A binder for this site on a carboxymuconolactone decarboxylase-like domain-containing protein must satisfy two kinds of chemistry at once. The surface offers aromatic and methionine side chains, which favor nonpolar cover, alongside lysines and arginines, which need water or polar partners. The binder has to bury the former without stranding the latter.

The target sequence is MTARTQLLDREVGKALSALSAAAKKGLGDPVLAELVMIRASQLNHCAFCLDMHLALARKNGEGEERLGLLAAWEEAADLYDGRERAALALTEAMTVLTEGFVPDEVYEEAAVHFDDGELAHLIGLITVINSWNRLMVSRRVPPGGYTP

The starting binder, 94 residues long, is NEAEDAEDLVDAFADAFKNPFNSPDFDYDAFAYMFTNYMLDYLDVDEQLRVLEILVEYKKSKGFIDELIDIVEAVFSDDEEVAEKLVRRLRKYQ

Structure prediction before any mutation:
Amino acid sequence: MTARTQLLDREVGKALSALSAAAKKGLGDPVLAELVMIRASQLNHCAFCLDMHLALARKNGEGEERLGLLAAWEEAADLYDGRERAALALTEAMTVLTEGFVPDEVYEEAAVHFDDGELAHLIGLITVINSWNRLMVSRRVPPGGYTP
Amino acid sequence: NEAEDAEDLVDAFADAFKNPFNSPDFDYDAFAYMFTNYMLDYLDVDEQLRVLEILVEYKKSKGFIDELIDIVEAVFSDDEEVAEKLVRRLRKYQ
């Protein structure tokens, strides 16, 4: 399968980059950010994004058990703390949005673990990774081309 | 040690970006994604500059340098001091 031509103009690319930087900086939790980005990428079937974020997580010491079971985290809950589980639930609700929107229980549990500012940035992070997933999938970008 | 790990990561990132898909052309979308989702989180400003300089030395093109400057300015739009530092160093290659 051949990658399609570059679809972004420079202004769209600049806006997406700025949103990514703001969300990640404001959340301030790179371990959690990688879990969120991996999980969204799994759900959207973005091979490029998934390959890159798995490599990043491993490079920074994330465990193979946590990464390997992330797609089934609900049944492996003891591997993730409450803050991580709340973020993963919100990631799933916001990524597969039309299957249930964002249930009150999911949002309220996130609000237990994230203050207003953190929650805004977590929601921003979920939003932007979904945007990048769509960009890479629509371009048919294969995995591995940019992964160290 | 952390210094060696950071240098290894800088080199690995730069190497991965030099010839993606056996193409000499720079993929702006992929780089913008890598910069904002990888380099920002795992490299400090000096390390980010090192990656950018390695890429510029590898592909000595005014168009390429202009694209890198665009990304830096977008990412650091509210951190003028960092943006100026990075842009100043990149412009030395033009």
């Amino acid at each position: 399968m051949t990658a399609r031509t570059q679809l972004l103009d420079r202004e769209v690319g600049k806006a997406l980059s700025a949103l990514s930087a703001a969300a990640k900086k404001g959340l301030g939790d790179p371990v959690l950010a990688e879990l969120v980005m991996i999980r969204a990428s799994q759900l959207n079937h973005c091979a490029f994004c998934l390959d890159m974020h798995l490599a990043l997580a491993r490079k920074n010491g994330e465990g193979e058990e946590r990464l390997g079971l992330l797609a089934a985290w609900e049944e492996a809950a003891d591997l993730y703390d409450g803050r991580e589980r709340a973020a993963l639930a919100l990631t799933e609700a916001m990524t597969v949005l039309t299957e249930g929107f964002v249930p009150d229980e999911v949002y309220e549990e996130a609000a237990v673990h994230f203050d207003d500012g953190e929650l805004a940035h977590l929601i921003g992070l979920i939003t932007v990774i979904n945007s990048w997933n769509r960009l890479m999938v629509s371009r048919r970008v294969p995995p591995g081309g940019y992964t160290p | 040690n952390e210094a060696e790990d950071a240098e290894d990561l800088v080199d690995a990132f730069a190497d991965a970006f030099k010839n993606p898909f056996n193409s000499p052309d720079f993929d702006y979308d992929a780089f913008a994604y890598m910069f904002t989702n990888y380099m920002l989180d795992y490299l400090d400003v000096d390390e980010q500059l090192r990656v950018l300089e390695i890429l510029v030395e590898y592909k000595k093109s005014k168009g390429f340098i202009d694209e890198l400057i665009d990304i830096v300015e977008a990412v650091f739009s509210d951190d003028e001091e960092v943006a100026e530092k990075l842009v100043r160093r990149l412009r030395k290659y033009q």

All structures and binding effects described here come from computation, and none has been measured. In the starting model, the binder's second helix supplies much of the interface, with the first and fourth helices and connecting loops around it. Each variant is compared with the parent, meaning the best design up to that point, and every swap is in the binder.

The binder with D41S should bind the target less avidly than the parent. Loop residue D41 forms a salt bridge with target K24, although it also lies near the like-charged target E34. Serine removes both attraction and repulsion, and the variant has no reliable placement on the target, suggesting that the attraction matters more.

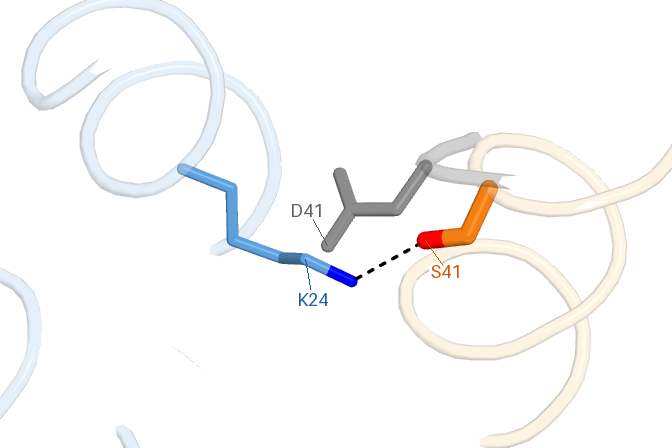
D41S beside target K24, with the old side chain in gray, the new one in orange and target residues in blue. Here and below, any dashes link polar atoms that lie close in one sampled model; a bond that most other predictions lack is treated as absent in the text.

If A16K, A32N and Y33T are made together, predicted binding goes down. In the parent, A16 of the first helix rests on target T147 and P148, while A32 of the second grazes target S17 and W132. Y33 packs against target F48, C49, M52, H53, W132 and M136 and hydrogen-bonds to that histidine. Threonine is probably too small to fill this pocket, but the variant's binding mode is uncertain and the swaps cannot be separated.

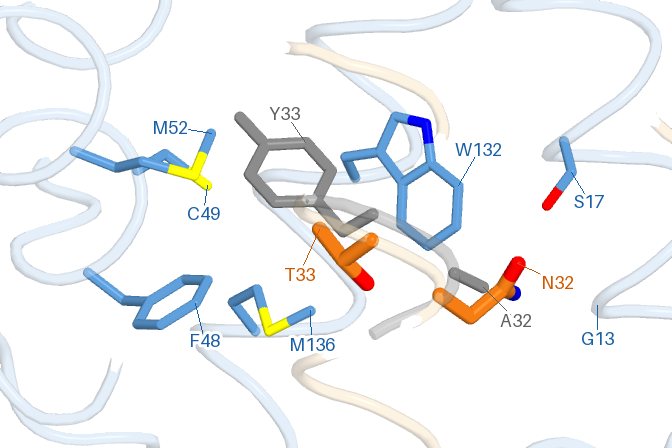
Y33T and A32N, laid onto the parent's pose, near target S17, F48, M52, W132 and M136.

For the variant with M34I, Y42N and V75Y, computed affinity falls. M34 in the second helix lies against target M52 and Y146, loop residue Y42 covers target L56, and V75 in the fourth helix brushes target S17 and A21. No dependable complex emerges. Branching at 34, lost aromatic surface at 42 or added bulk at 75 could each be responsible.

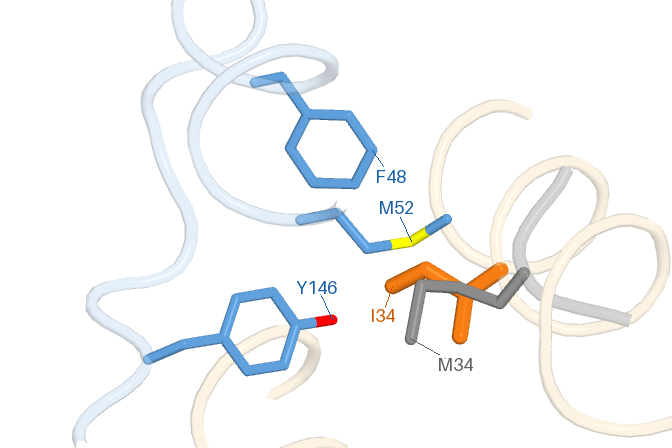
M34I with target F48, M52 and Y146.

The Y28H variant is expected to bind less avidly than the parent. Y28, early in the second helix, only skims target Q6, R10, G13 and K14. With the smaller histidine ring the binder has no well-defined position, a loss that such light contacts do not explain.

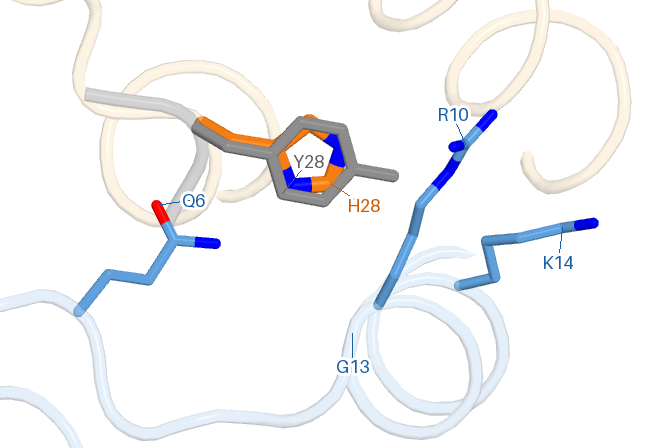
Y28H with target Q6, R10, G13 and K14.

With Y33L alone, predicted binding goes down. Leucine stays hydrophobic but offers neither the broad ring that packs among target F48, M52 and W132 nor a hydrogen bond to target H53. The model no longer settles on an arrangement. Taken with the threonine variant, this suggests that the pocket needs tyrosine's size, its polar tip or both.

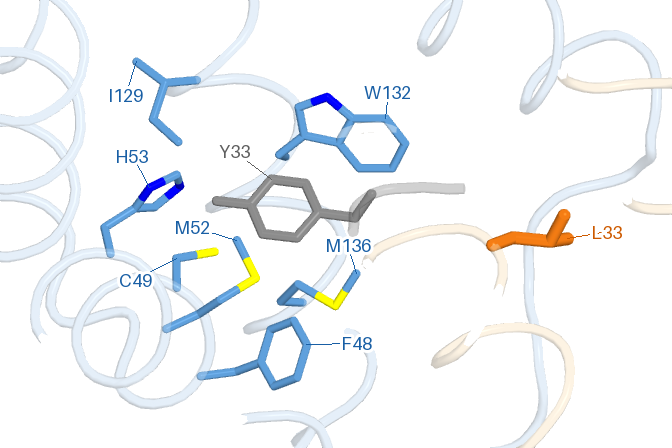
Y33L, laid onto the parent's pose, among target F48, C49, M52, H53, I129, W132 and M136.

For M34E, modelled affinity falls relative to the parent. A carboxylate replaces the flexible, nonpolar side chain that meets target M52 and Y146, and the docking becomes uncertain. The likely cost is stripping water from a charge with no positive partner to receive it.

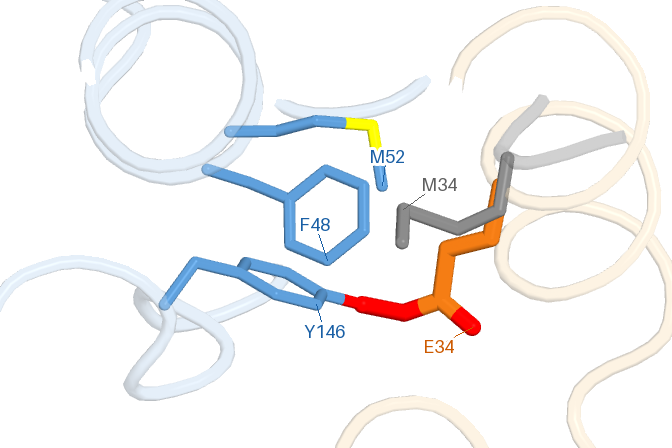
M34E with target F48, M52 and Y146.

A binder carrying M34Q, L40E and D41E should bind less avidly than the parent. Glutamine makes position 34 polar, glutamate replaces the loop leucine resting on target A21, and the acid that pairs with target K24 grows longer. No trustworthy pose remains to tell these effects apart, though the result fits a preference for methionine at 34.

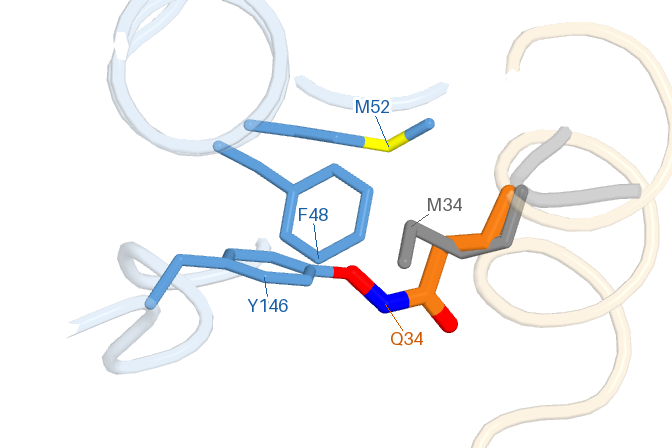
M34Q with target F48, M52 and Y146.

When L9E, F17T and N37D are combined, predicted binding goes down and the complex is poorly defined. L9 and F17, in the first helix, have no persistent target contact in the parent. N37, in the second, shares a backbone hydrogen bond with target K24. Aspartate brings a charge close to nonpolar target residues, and losing phenylalanine might loosen the binder's fold, but no single swap can be blamed.

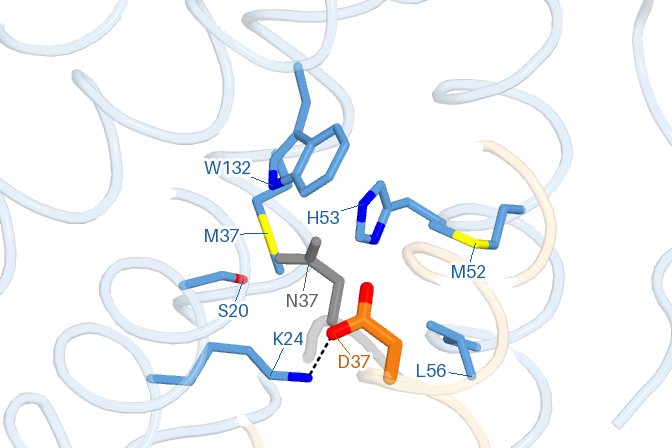
N37D with target S20, K24, M37, M52, H53, L56 and W132.

For the variant with A16L, M34E and A74Y, computed affinity falls, again without a credible pose. Both alanines sit directly against the target, A16 on target T147 and P148 and A74 of the fourth helix on target K14, so larger residues may crowd them. Since M34E is unfavorable by itself, however, little can be concluded about either alanine.

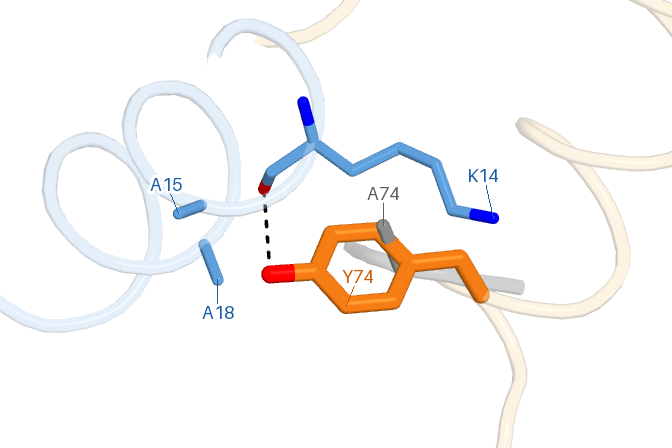
A74Y with target K14, A15 and A18.

The binder with L9K should bind about as avidly as the parent. Neither leucine nor lysine holds a lasting contact with the target. Elsewhere, binder T36 gains a hydrogen bond to target S17, binder Y28 and Y38 gain packing on target R10 and A55, respectively, and binder L40 leaves target A21. Position 9 appears to tolerate a charge, but the swap is not kept.

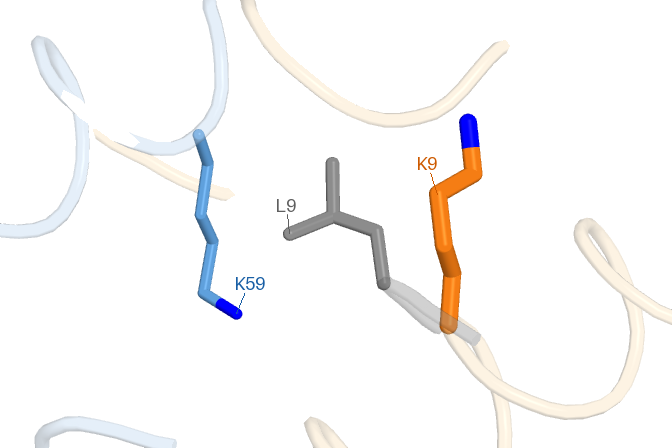
L9K with target K59.

If V75R is made, predicted binding goes down. Valine only just reaches target S17 and A21, and with arginine the binder cannot be placed with assurance. A long cation near target K25 may bring repulsion or crowding, and crowding would also fit the earlier variant with tyrosine here.

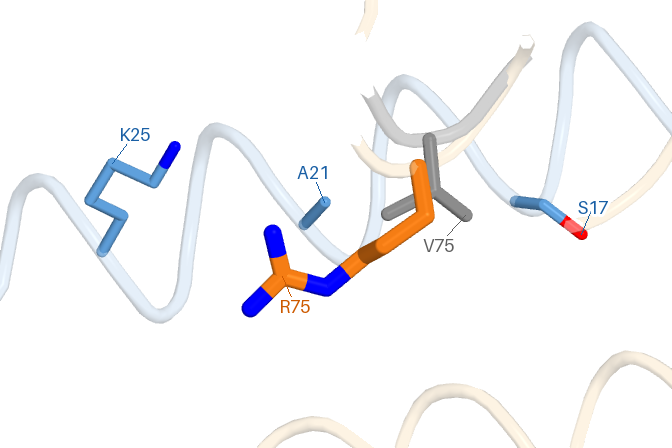
V75R, laid onto the parent's pose, with target S17, A21 and K25.

For D70E, modelled affinity falls. D70, in the fourth helix, forms a salt bridge with target R10. Glutamate preserves the charge and adds just one methylene, yet the binding geometry becomes unclear. The ion pair may depend on aspartate's shorter reach.

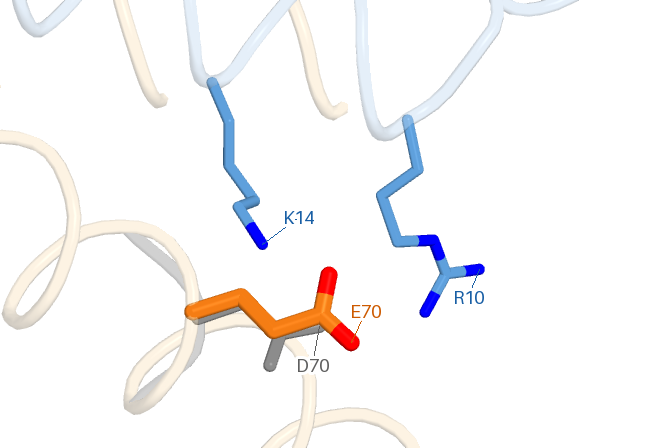
D70E with target R10 and K14.

The binder with Y28R is expected to bind more avidly than the parent. Where tyrosine makes only glancing contacts, arginine packs on target L7 and hydrogen-bonds to the backbone of target L8. Its neighbor, binder D29, gains the same kinds of contact. A long chain with a hydrogen-bond donor at its tip seems to reach this target loop in a way that the tyrosine and histidine rings do not. This variant becomes the parent.

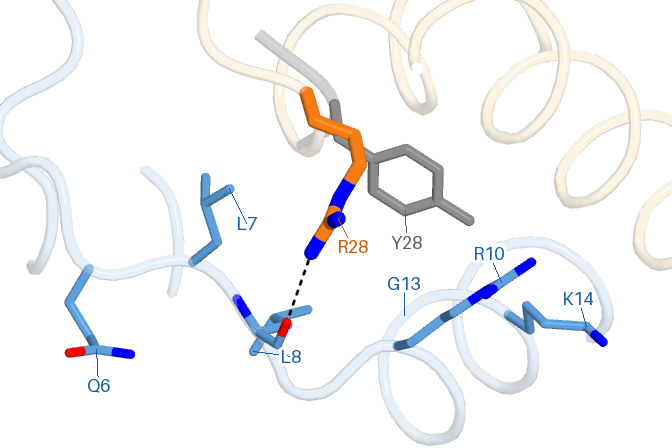
Y28R with target Q6, L7, L8, R10, G13 and K14.

With D27Y, predicted binding drops sharply. D27, in the loop before the second helix, forms a salt bridge with target R139. Tyrosine removes the charge and adds a bulky ring, and no convincing complex is found. Target R139 seems to need this acid even though binder D29 is still present.

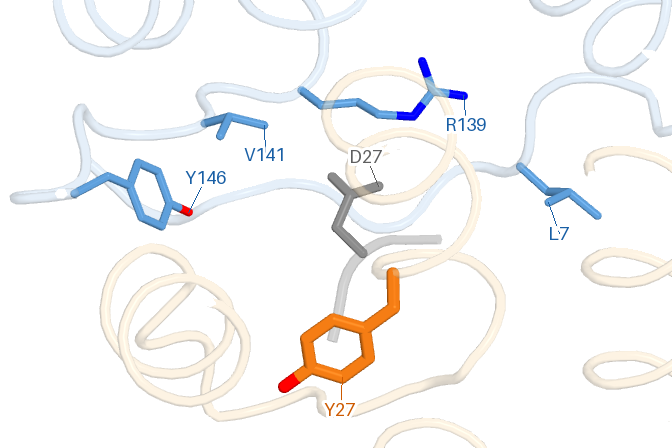
D27Y with target L7, R139, V141 and Y146.

For L9E, now made alone on the parent containing R28, computed affinity rises substantially. Both leucine and glutamate make only marginal contact with target K59, while binder T36 gains packing on target A21 and binder F13 loses it on target P148. These changes hardly account for so large a gain. Attraction to target K59 is plausible, and would fit the lack of benefit from lysine here. The swap is carried forward, showing that an unfavorable combination such as L9E, F17T and N37D need not condemn each member.

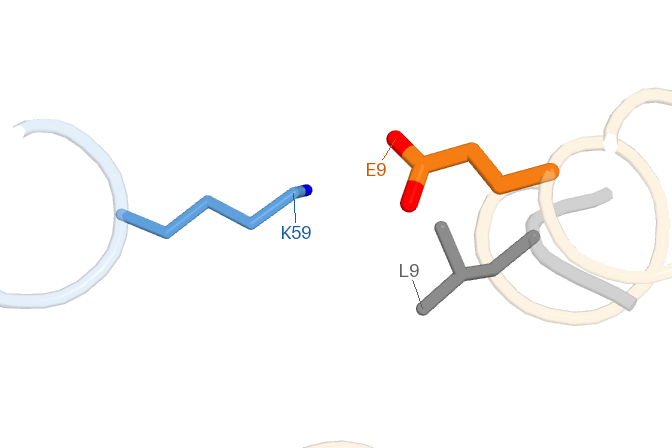
L9E with target K59, the previous binder being laid onto the new pose.

The binder with P20H, N37M and I71E should bind more avidly than the parent. Histidine keeps proline's packing on target Y146. N37 rests on target H53 in this parent, whereas methionine extends across target K24, M37, M52 and H53, with a backbone hydrogen bond to that lysine. In the fourth helix, E71 hydrogen-bonds to target S17, where isoleucine has no stable contact.

The first helix also shifts its contacts: binder A12 and F13 meet target P148, and F13 also meets target K59, while binder F17 and F21 leave target Y146, V141 and P142. Fuller nonpolar packing at 37 is a reasonable explanation, but credit belongs to the set, and all three swaps are kept.

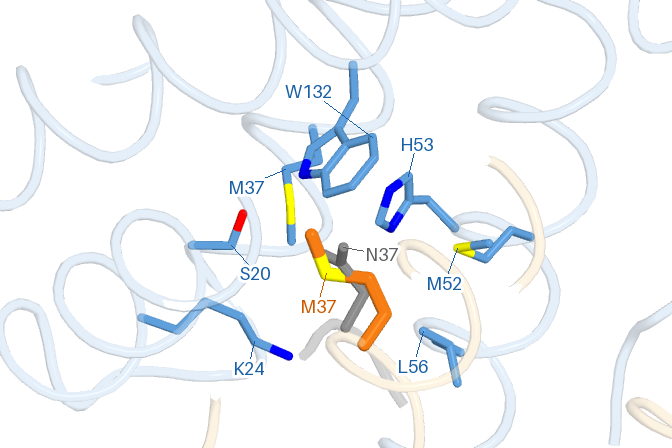
N37M with target S20, K24, M37, M52, H53, L56 and W132.

If F76Y is made, predicted binding goes down steeply. F76, in the fourth helix, scarcely reaches target K25, and tyrosine has no consistent target contact. Binder R28, A32 and T36 gain contacts, but binder F13 leaves target K59 and binder A16 leaves target T147 and P148. The added hydroxyl may disturb the binder's internal packing and so displace the first helix. The parent is retained.

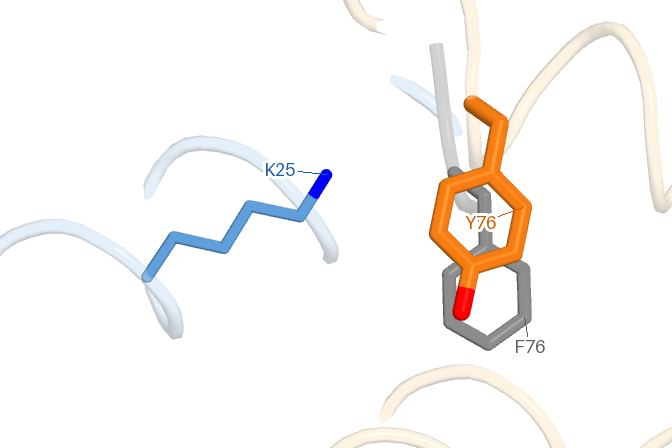
F76Y with target K25.

The best design overall combines Y28R, L9E, P20H, N37M and I71E. It is predicted to bind far better than the starting binder, through a confidently modelled interface in which binder E9 forms a salt bridge with target K59.

Its sequence is NEAEDAEDEVDAFADAFKNHFNSPDFDRDAFAYMFTMYMLDYLDVDEQLRVLEILVEYKKSKGFIDELIDEVEAVFSDDEEVAEKLVRRLRKYQ

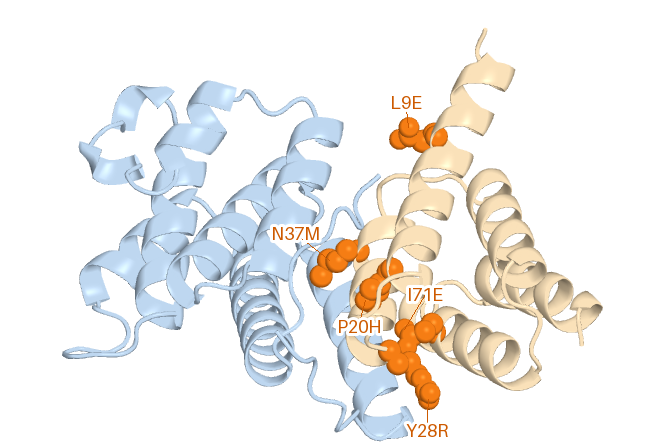
The final complex, with the target in pale blue, the binder in pale orange and side chains that differ from the start as orange spheres.

The predictions favor a binder whose second helix covers the target's nonpolar center. Tyrosine at 33 fills the pocket around target F48, H53 and W132, and methionine at 34 lies against target M52 and Y146. Methionine at 37 extends this packing, although it is tested only with other swaps. At the edges, arginine at 28 reaches target L7, and the first helix rests against target Y146, T147 and P148.

Around that center, the models favor acids facing the target's basic residues: binder D27 and D29 at target R139, binder D41 at target K24, binder D70 at target R10 and binder E9 at target K59. They disfavor a smaller side chain at 33, an acid at 34, loss of the charge at 27 or 41, a longer acid at 70 and arginine at 75. They also favor keeping phenylalanine at 76, where even one added hydroxyl is predicted to be costly.